How does a nanobody grip a surface made mostly of loops, where prolines and cysteines sit among acidic and basic side chains? That is the problem posed by this site on serine protease inhibitor 1 from Anisakis simplex. Every structure and outcome here is a computed prediction, with no lab measurement behind it.

Target: MMFTPLIVLTLLVLATAEHQCGPNEQWSDCPGCELQCGESDKPCPAMCGDPKCYCSPDQYRRIPDGRCIRKIQCPQH

Starting nanobody: QVQLQESGGGLVQSGGSLRLSCAASRNISSLLSMGWYRQAPGNQRELVASISSSGNTDYVDSVKGRFTISRDIAENTVYLQMNSLNPEDTAVYYCKGMFRDGGFWAAYWGKGTQVTVSS

In silico complex, binder last:
């Protein structure tokens, strides 16, 4: 009885998570470039790369430890 | 080739309000993002507000609740409503947008507009 509800809940979660990405990332079949903090002026290729968990430079930046953070959280110098 | 032009800066007393405008020479519905930056003397330019291609907004903590970024796609214009201004908001304010330019997304900046908040 107790295992059946847990198994059903677990299966539903797994079935809805085909591409699990880290925080602020979203799966993209057509990712563009990513930017790091301080790269506000760098040109960014407009062509699709290989599918991946994408850290869109629209609102986010990729930092050296691999996390995708909101660009307003970038350190100011 | 995109031109961004800011307007609406000026001198205002503490507690006052200003509305900045950033007019774009290209359709802003096709941009990657737009944002407002500011630079006070002796400091680096800092992002204060941004609006995503889908219309989602974000703010630094120091302006949250006082500043509102918005856009009017029909007028190709992005706005920054600045309320409850204090002298620490004194800076040159710049708009920035990333627009498709050939095979690249390229950043374009306005020339800036001065905001001065007197005590």
């Amino acid at each position: 009885m107790m295992f059946t509800p847990l198994i059903v809940l677990t299966l539903l979660v797994l079935a809805t998570a085909e591409h699990q990405c880290g925080p602020n990332e979203q799966w993209s079949d057509c990712p563009g470039c990513e930017l790091q903090c301080g790269e506000s002026d760098k040109p960014c290729p407009a062509m699709c790369g290989d599918p991946k968990c994408y850290c869109s430079p629209d609102q986010y930046r990729r930092i050296p430890d691999g996390r995708c953070i909101r660009k307003i959280q970038c350190p100011q110098h | 080739q995109v031109q961004l032009q800011e307007s609406g800066g000026g001198l205002v007393q503490s507690g006052g309000s200003l509305r900045l405008s950033c007019a774009a020479s290209r359709n802003i519905s096709s941009l990657l993002s737009m944002g407002w930056y500011r630079q006070a003397p002796g400091n680096q330019r800092e992002l204060v507000a941004s609006i995503s291609s889908s219309g989602n907004t974000d703010y630094v903590d120091s302006v949250k609740g006082r500043f509102t970024i918005s856009r009017d796609i029909a007028e190709n214009t992005v706005y920054l409503q600045m309320n409850s201004l204090n002298p620490e908001d004194t800076a040159v304010y710049y708009c920035k947008g990333m627009f498709r330019d050939g095979g690249f997304w390229a950043a374009y900046w306005g020339k800036g507009t001065q905001v001065t908040v007197s005590s």

Numbering runs sequentially along each chain, not by an antibody scheme. Each mutant changes the binder and is compared with the incumbent, the best design so far.

Problem: With T57K, Y59Q, F104G and A107P, would the binder hold the target more strongly?

Solution: No, predicted binding weakens, and no reliable pose emerges. Three of the original residues only graze the target, but Phe104 in CDR3 covers its Pro43, Cys44 and Pro45. Losing that ring is a plausible cause, though not an isolated one.

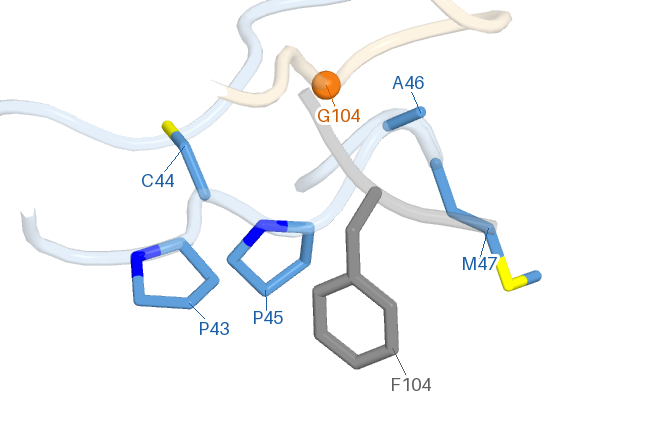
F104G on the incumbent's pose near target Pro43 to Met47, with the old side chain gray, the new orange and target residues blue. The close-ups each come from a single predicted structure, whose polar contacts are dashed; the discussion ignores those that don't recur across predictions.

Problem: Is F104L with W105Y enhancing, neutral or detrimental?

Solution: Strongly enhancing, by prediction, and this becomes the incumbent. Leu104 touches only target Pro45, while Tyr105 keeps tryptophan's backbone hydrogen bond to target Cys44 and contact with Ala46. Framework Tyr37 and Leu47 pick up target His77 as other framework contacts go. These shifts don't clearly explain so large a gain.

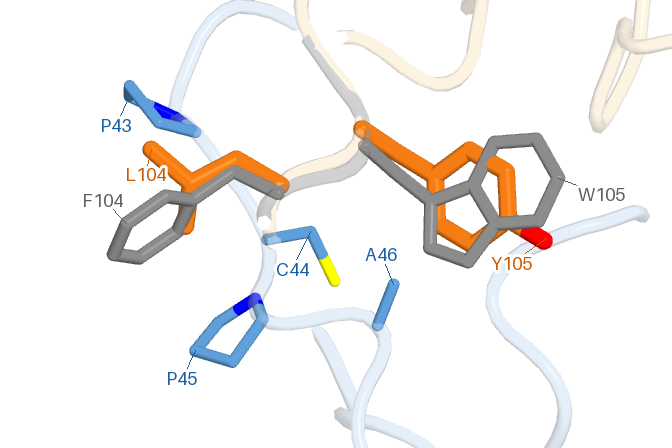
F104L and W105Y beside target Pro43 to Ala46.

Problem: Should S33F with Y105F be avoided?

Solution: Yes, predicted binding drops sharply, leaving no trustworthy pose. Ser33 in CDR1 had nestled against target Asp58 and hydrogen-bonded to Lys71. Phenylalanine there adds bulk and cannot make that bond, though the binder also loses Tyr105's hydroxyl.

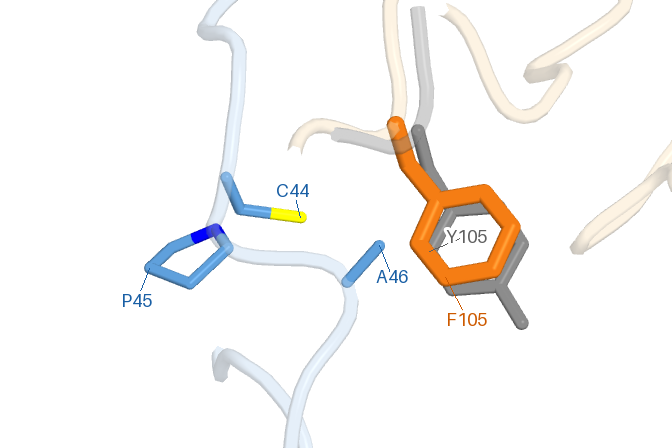
Y105F beside target Cys44, Pro45 and Ala46.

Problem: Does L32R with M98R improve on the incumbent?

Solution: No, it is predicted to be on par. In CDR3, Arg98 hydrogen-bonds to the backbone of target Ser40 and Lys42, which methionine only brushed. But Arg32 in CDR1 gives up most of leucine's contact with target Pro57 and Asp58, and Leu104 leaves target Pro45. Gains and losses may cancel.

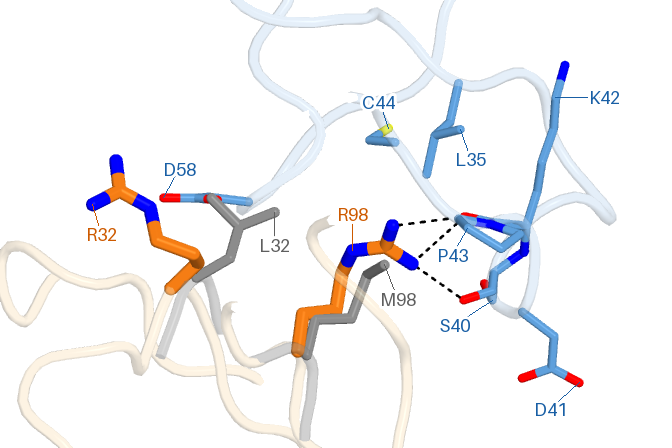
L32R and M98R with target Ser40, Lys42 and Asp58.

Problem: Do L32R and L104W make the binder bind better?

Solution: No, it is expected to bind worse. Arg32 forms a salt bridge with target Asp58, and Trp104 spans target Pro43 to Pro45, where leucine reached only the last. Both look useful, so the contacts leave the decline unexplained.

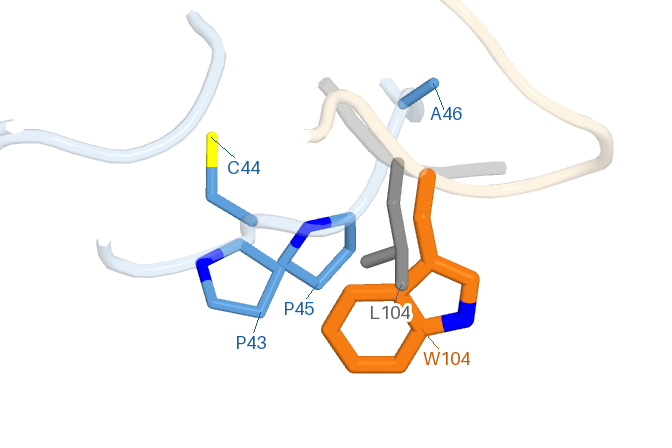
L104W beside target Pro43 to Ala46.

Problem: If we swap in L32K, D58Y and G103V, does the binder hold on any differently?

Solution: Yes, its predicted hold largely fails, with no dependable pose. The binder's own Asp58, in CDR2, can no longer form its salt bridge with target Arg70. Valine may also strain CDR3 where Gly103 bonded backbone to backbone with target Ala46.

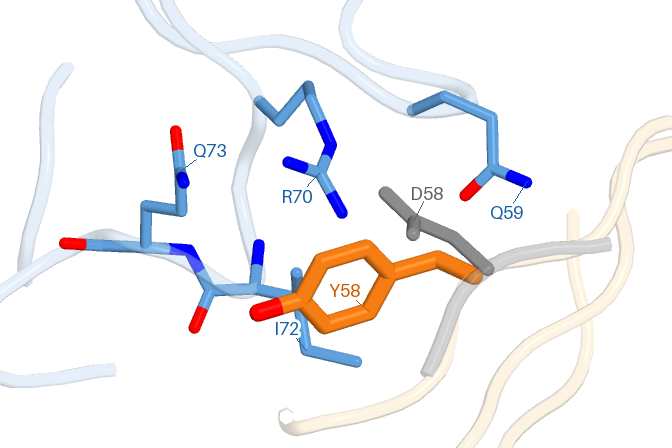
D58Y on the incumbent's pose near target Gln59, Arg70 and Ile72.

Problem: Would S33L and L104T strengthen binding?

Solution: No, predicted binding is far weaker, and the model cannot place the binder with confidence. Leucine lacks Ser33's hydroxyl for target Lys71, while threonine offers target Pro45 less greasy surface than Leu104. Either could matter.

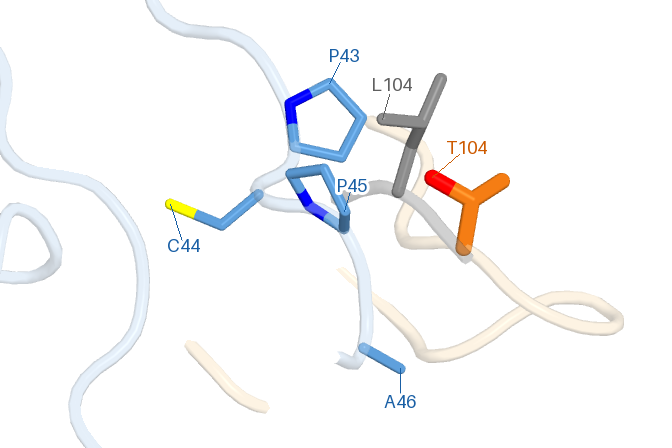
L104T beside target Pro43 to Ala46.

Problem: How would you classify L32R, S50L and L104S together?

Solution: Strongly detrimental, in the model. Arg32 again pairs with target Asp58, but Ser104 only skims the Pro45 region. In CDR2, Leu50 trades serine's hydrogen bond to target Gln59 for nonpolar contact with Gln59, Lys71 and Ile72, and Asn56 loses its bond to Gln59 too. One salt bridge apparently cannot offset this.

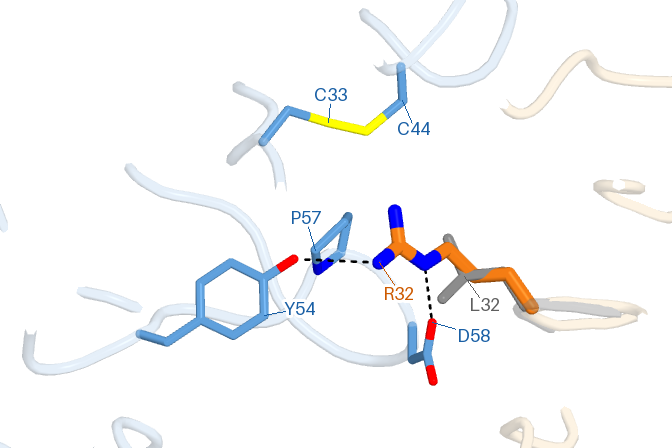
L32R near target Pro57 and Asp58.

Problem: Is M98R with L104W and A106L one to avoid?

Solution: No, it boosts predicted binding and becomes the incumbent. Arg98 bonds to the backbone of target Ser40 and Lys42, Trp104 covers target Pro43 to Pro45, and Leu106 reaches Pro43, where alanine made no lasting contact. M98R and L104W each brought no gain alongside L32R, so the benefit may come from Leu106 or the combination.

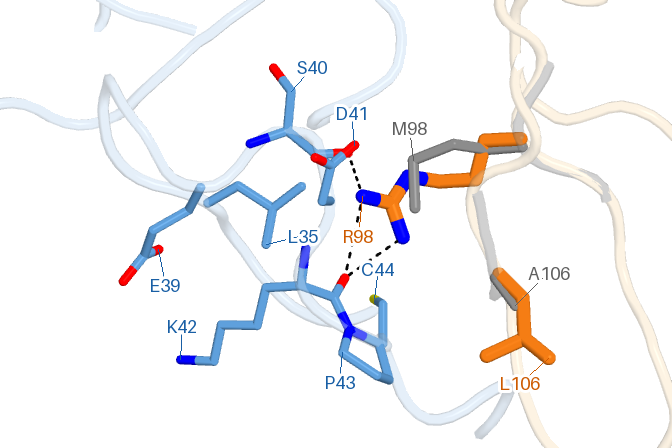
M98R and A106L near target Ser40, Lys42 and Pro43.

Problem: Is the S50Q and W104V mutant an improvement?

Solution: No, it is a predicted step backward. Gln50 bonds to target Lys71 and the Gln59 backbone, but the binder's Asn56 loses its bond to Gln59. Val104 also falls short of target Pro45, suggesting that valine is too small to cover this stretch.

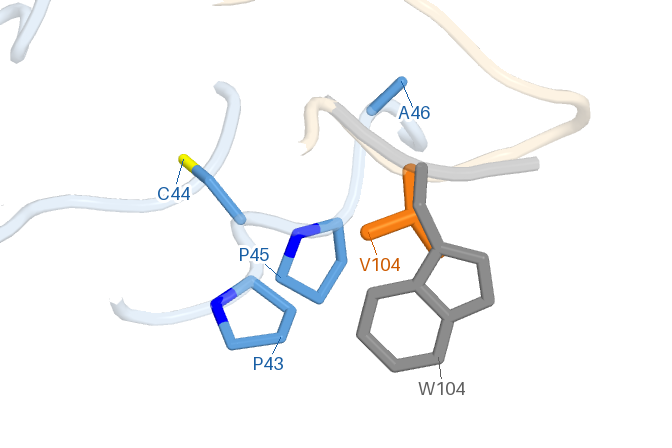
W104V beside target Pro43 to Ala46.

Problem: Do S30G and L32R help the binder bind?

Solution: No, predicted binding stays about the same. Binder position 30 makes no lasting contact either way. Arg32 replaces leucine's contact with target Asp58 with a salt bridge, while Ser53 in CDR2 loses its backbone bond to that residue, perhaps an even trade.

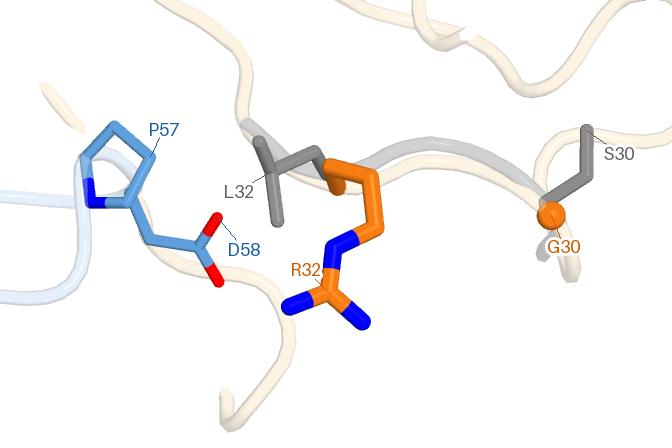
S30G and L32R with target Pro57 and Asp58.

Problem: Does swapping in S33N and R98L alter the binder's grip?

Solution: Yes, the predicted grip loosens greatly. Asn33 adds hydrogen bonds to the backbone of target Pro57 and Asp58, but Leu98 drops out of contact. Leucine cannot donate arginine's bonds to the target's Ser40 and Lys42 backbone, which is the more visible loss.

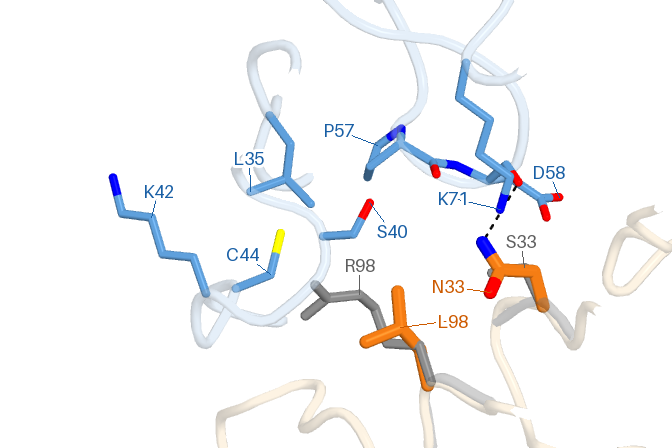
S33N and R98L with target Ser40, Lys42, Pro57 and Asp58.

Problem: Would binding get stronger with S53K, Y59W, R98E and G103Y?

Solution: No, it is predicted to weaken greatly, and the pose shifts. Glu98 forms salt bridges with target Arg61 and Lys71, and Tyr103 moves its backbone bond from target Ala46 to Cys44. Trp59 stays peripheral. Meanwhile Lys53 forfeits serine's bonds to target Asp58, and Lys96 leaves target Ser40. The new charge pairs seem poor compensation.

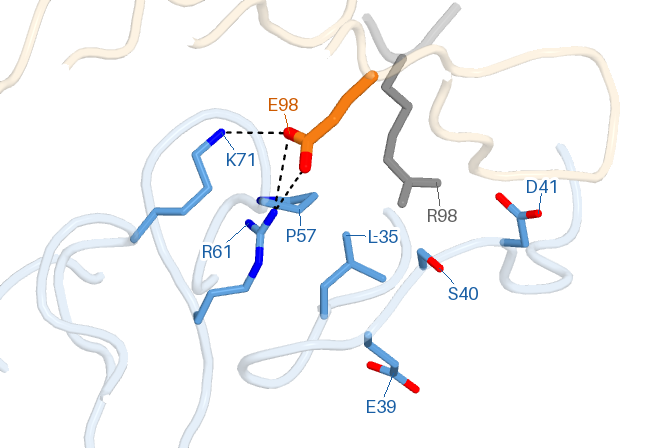
R98E near target Ser40, Arg61 and Lys71.

Problem: Are S33N, R98I, G103S and Y105S together enhancing, neutral or detrimental?

Solution: Heavily detrimental, by prediction, with no convincing pose. Isoleucine cannot make Arg98's hydrogen bonds, and Ser105 removes the ring that lay against target Ala46. With binder Ser33 and Gly103 also replaced, blame cannot be assigned.

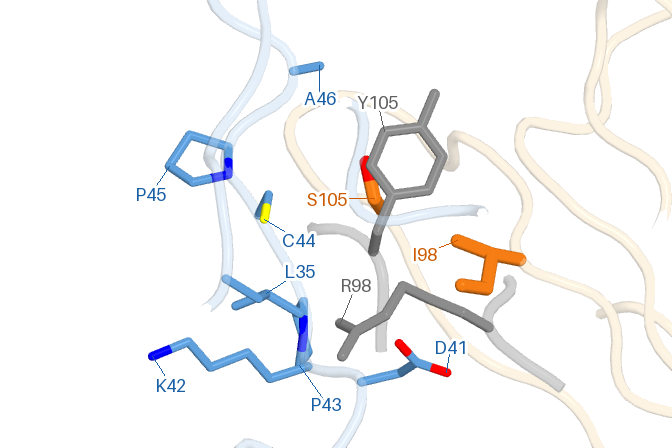
R98I and Y105S near target Lys42 to Ala46.

Problem: Should we steer clear of S33V, T57N, R98Y and A107P?

Solution: Yes, predicted binding falls steeply. Tyr98 keeps the bonds to the target's Ser40 and Lys42 backbone and touches Leu35, and the other three changes preserve their local contacts. Framework Tyr37 and Leu47 lose target His77, but the size of the drop is hard to explain.

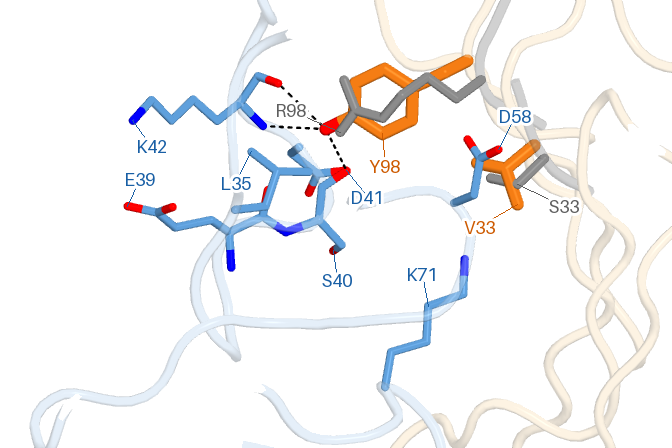
S33V and R98Y with target Leu35, Ser40, Lys42 and Asp58.

Problem: Do L32G, Y59M, K96S and R98Y add up to an improvement?

Solution: No, this is a long step backward in the model, which settles on no credible pose. Glycine removes Leu32's contact with target Asp58, and serine is probably too short for Lys96's bond to the target's Ser40 backbone. CDR3 also loses two positive charges near target Asp41.

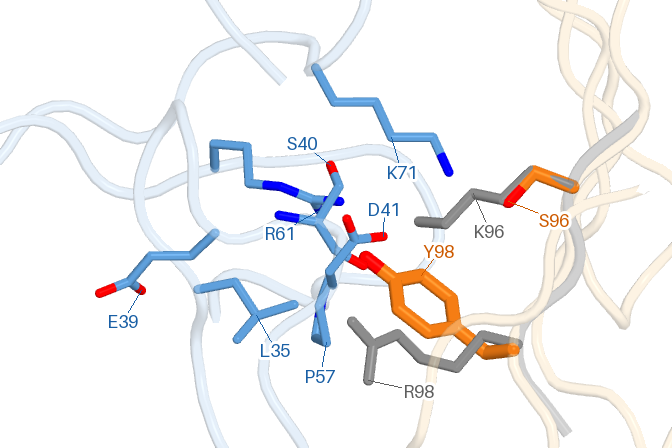
K96S and R98Y on the incumbent's pose near target Ser40, Asp41 and Arg61.

Problem: Do I28L, L32R, S52T and A107S make the binder bind better?

Solution: Yes, predicted binding goes up, making this the incumbent. Arg32 and Arg98 both form salt bridges with target Asp58, and Thr52 in CDR2 touches it as well as Gln59. Ser107 trades alanine's contact with target Asp41 for a bond to the Ser40 backbone, while Leu28 stays clear. Together these appear to outweigh the hydrogen bonds lost by binder Ser50 and Ser53.

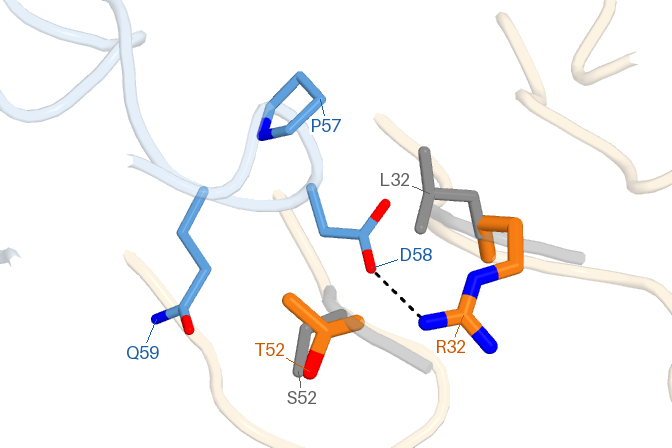
L32R and S52T beside target Pro57, Asp58 and Gln59.

Problem: With G103I and Y105R swapped in, does the binder hold on differently?

Solution: Yes, it is predicted to lose much of its hold. Both backbone bonds survive, but Arg105 loses tyrosine's snug fit against target Cys44 and Ala46. Binder Ser33 and Lys96 also lose their bonds to target Lys71 and Ser40. Backbone pairing alone seems insufficient.

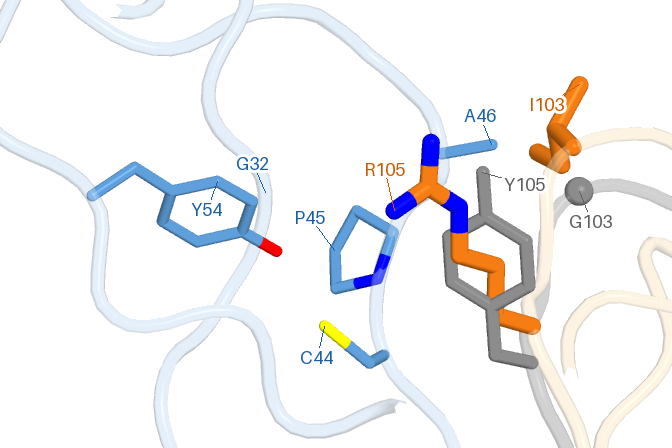
G103I and Y105R near target Cys44, Pro45 and Ala46.

The best design carries I28L, L32R, S52T, M98R, F104W, W105Y, A106L and A107S. It is predicted to bind far better than the start, with a confidently modelled interface.

Final nanobody: QVQLQESGGGLVQSGGSLRLSCAASRNLSSLRSMGWYRQAPGNQRELVASITSSGNTDYVDSVKGRFTISRDIAENTVYLQMNSLNPEDTAVYYCKGRFRDGGWYLSYWGKGTQVTVSS

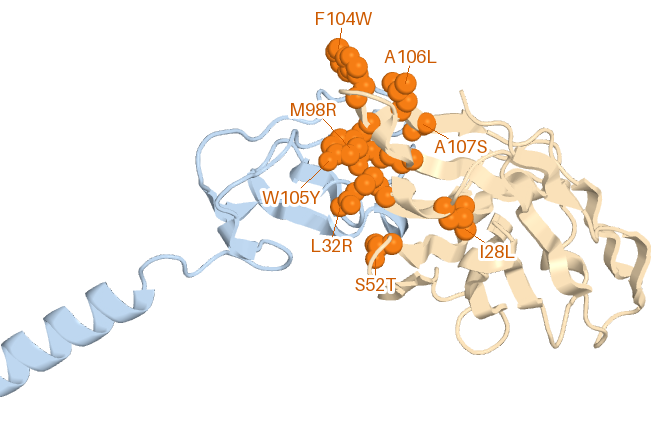
The final complex, with the target pale blue, the binder pale orange and side chains that differ from the start as orange spheres.

So what does this target want? The predictions favor a CDR3 that pairs backbones with its Cys44 and Ala46 through Gly103 and Tyr105, and covers its prolines with tryptophan or leucine at 104, joined by Leu106. They favor hydrogen-bond donors for the target's Ser40 and Asp41, here Lys96, Ser107 and Trp109. Around target Asp58, they favor Arg32, Arg98 and Thr52 together, although Arg32 brings no gain in other combinations. Binder Ser33 meets target Lys71, binder Asp58 pairs with target Arg70, and framework Tyr37, Leu47 and Val60 cover the target's Lys71, Ile72 and His77.

The predictions argue against small side chains at binder position 104 and against replacing Ser33, Gly103, Tyr105 or Arg98. Every such mutant fares worse, though each carries other changes too. Above all, a new salt bridge is no guarantee of a better design when the contacts around it are given up.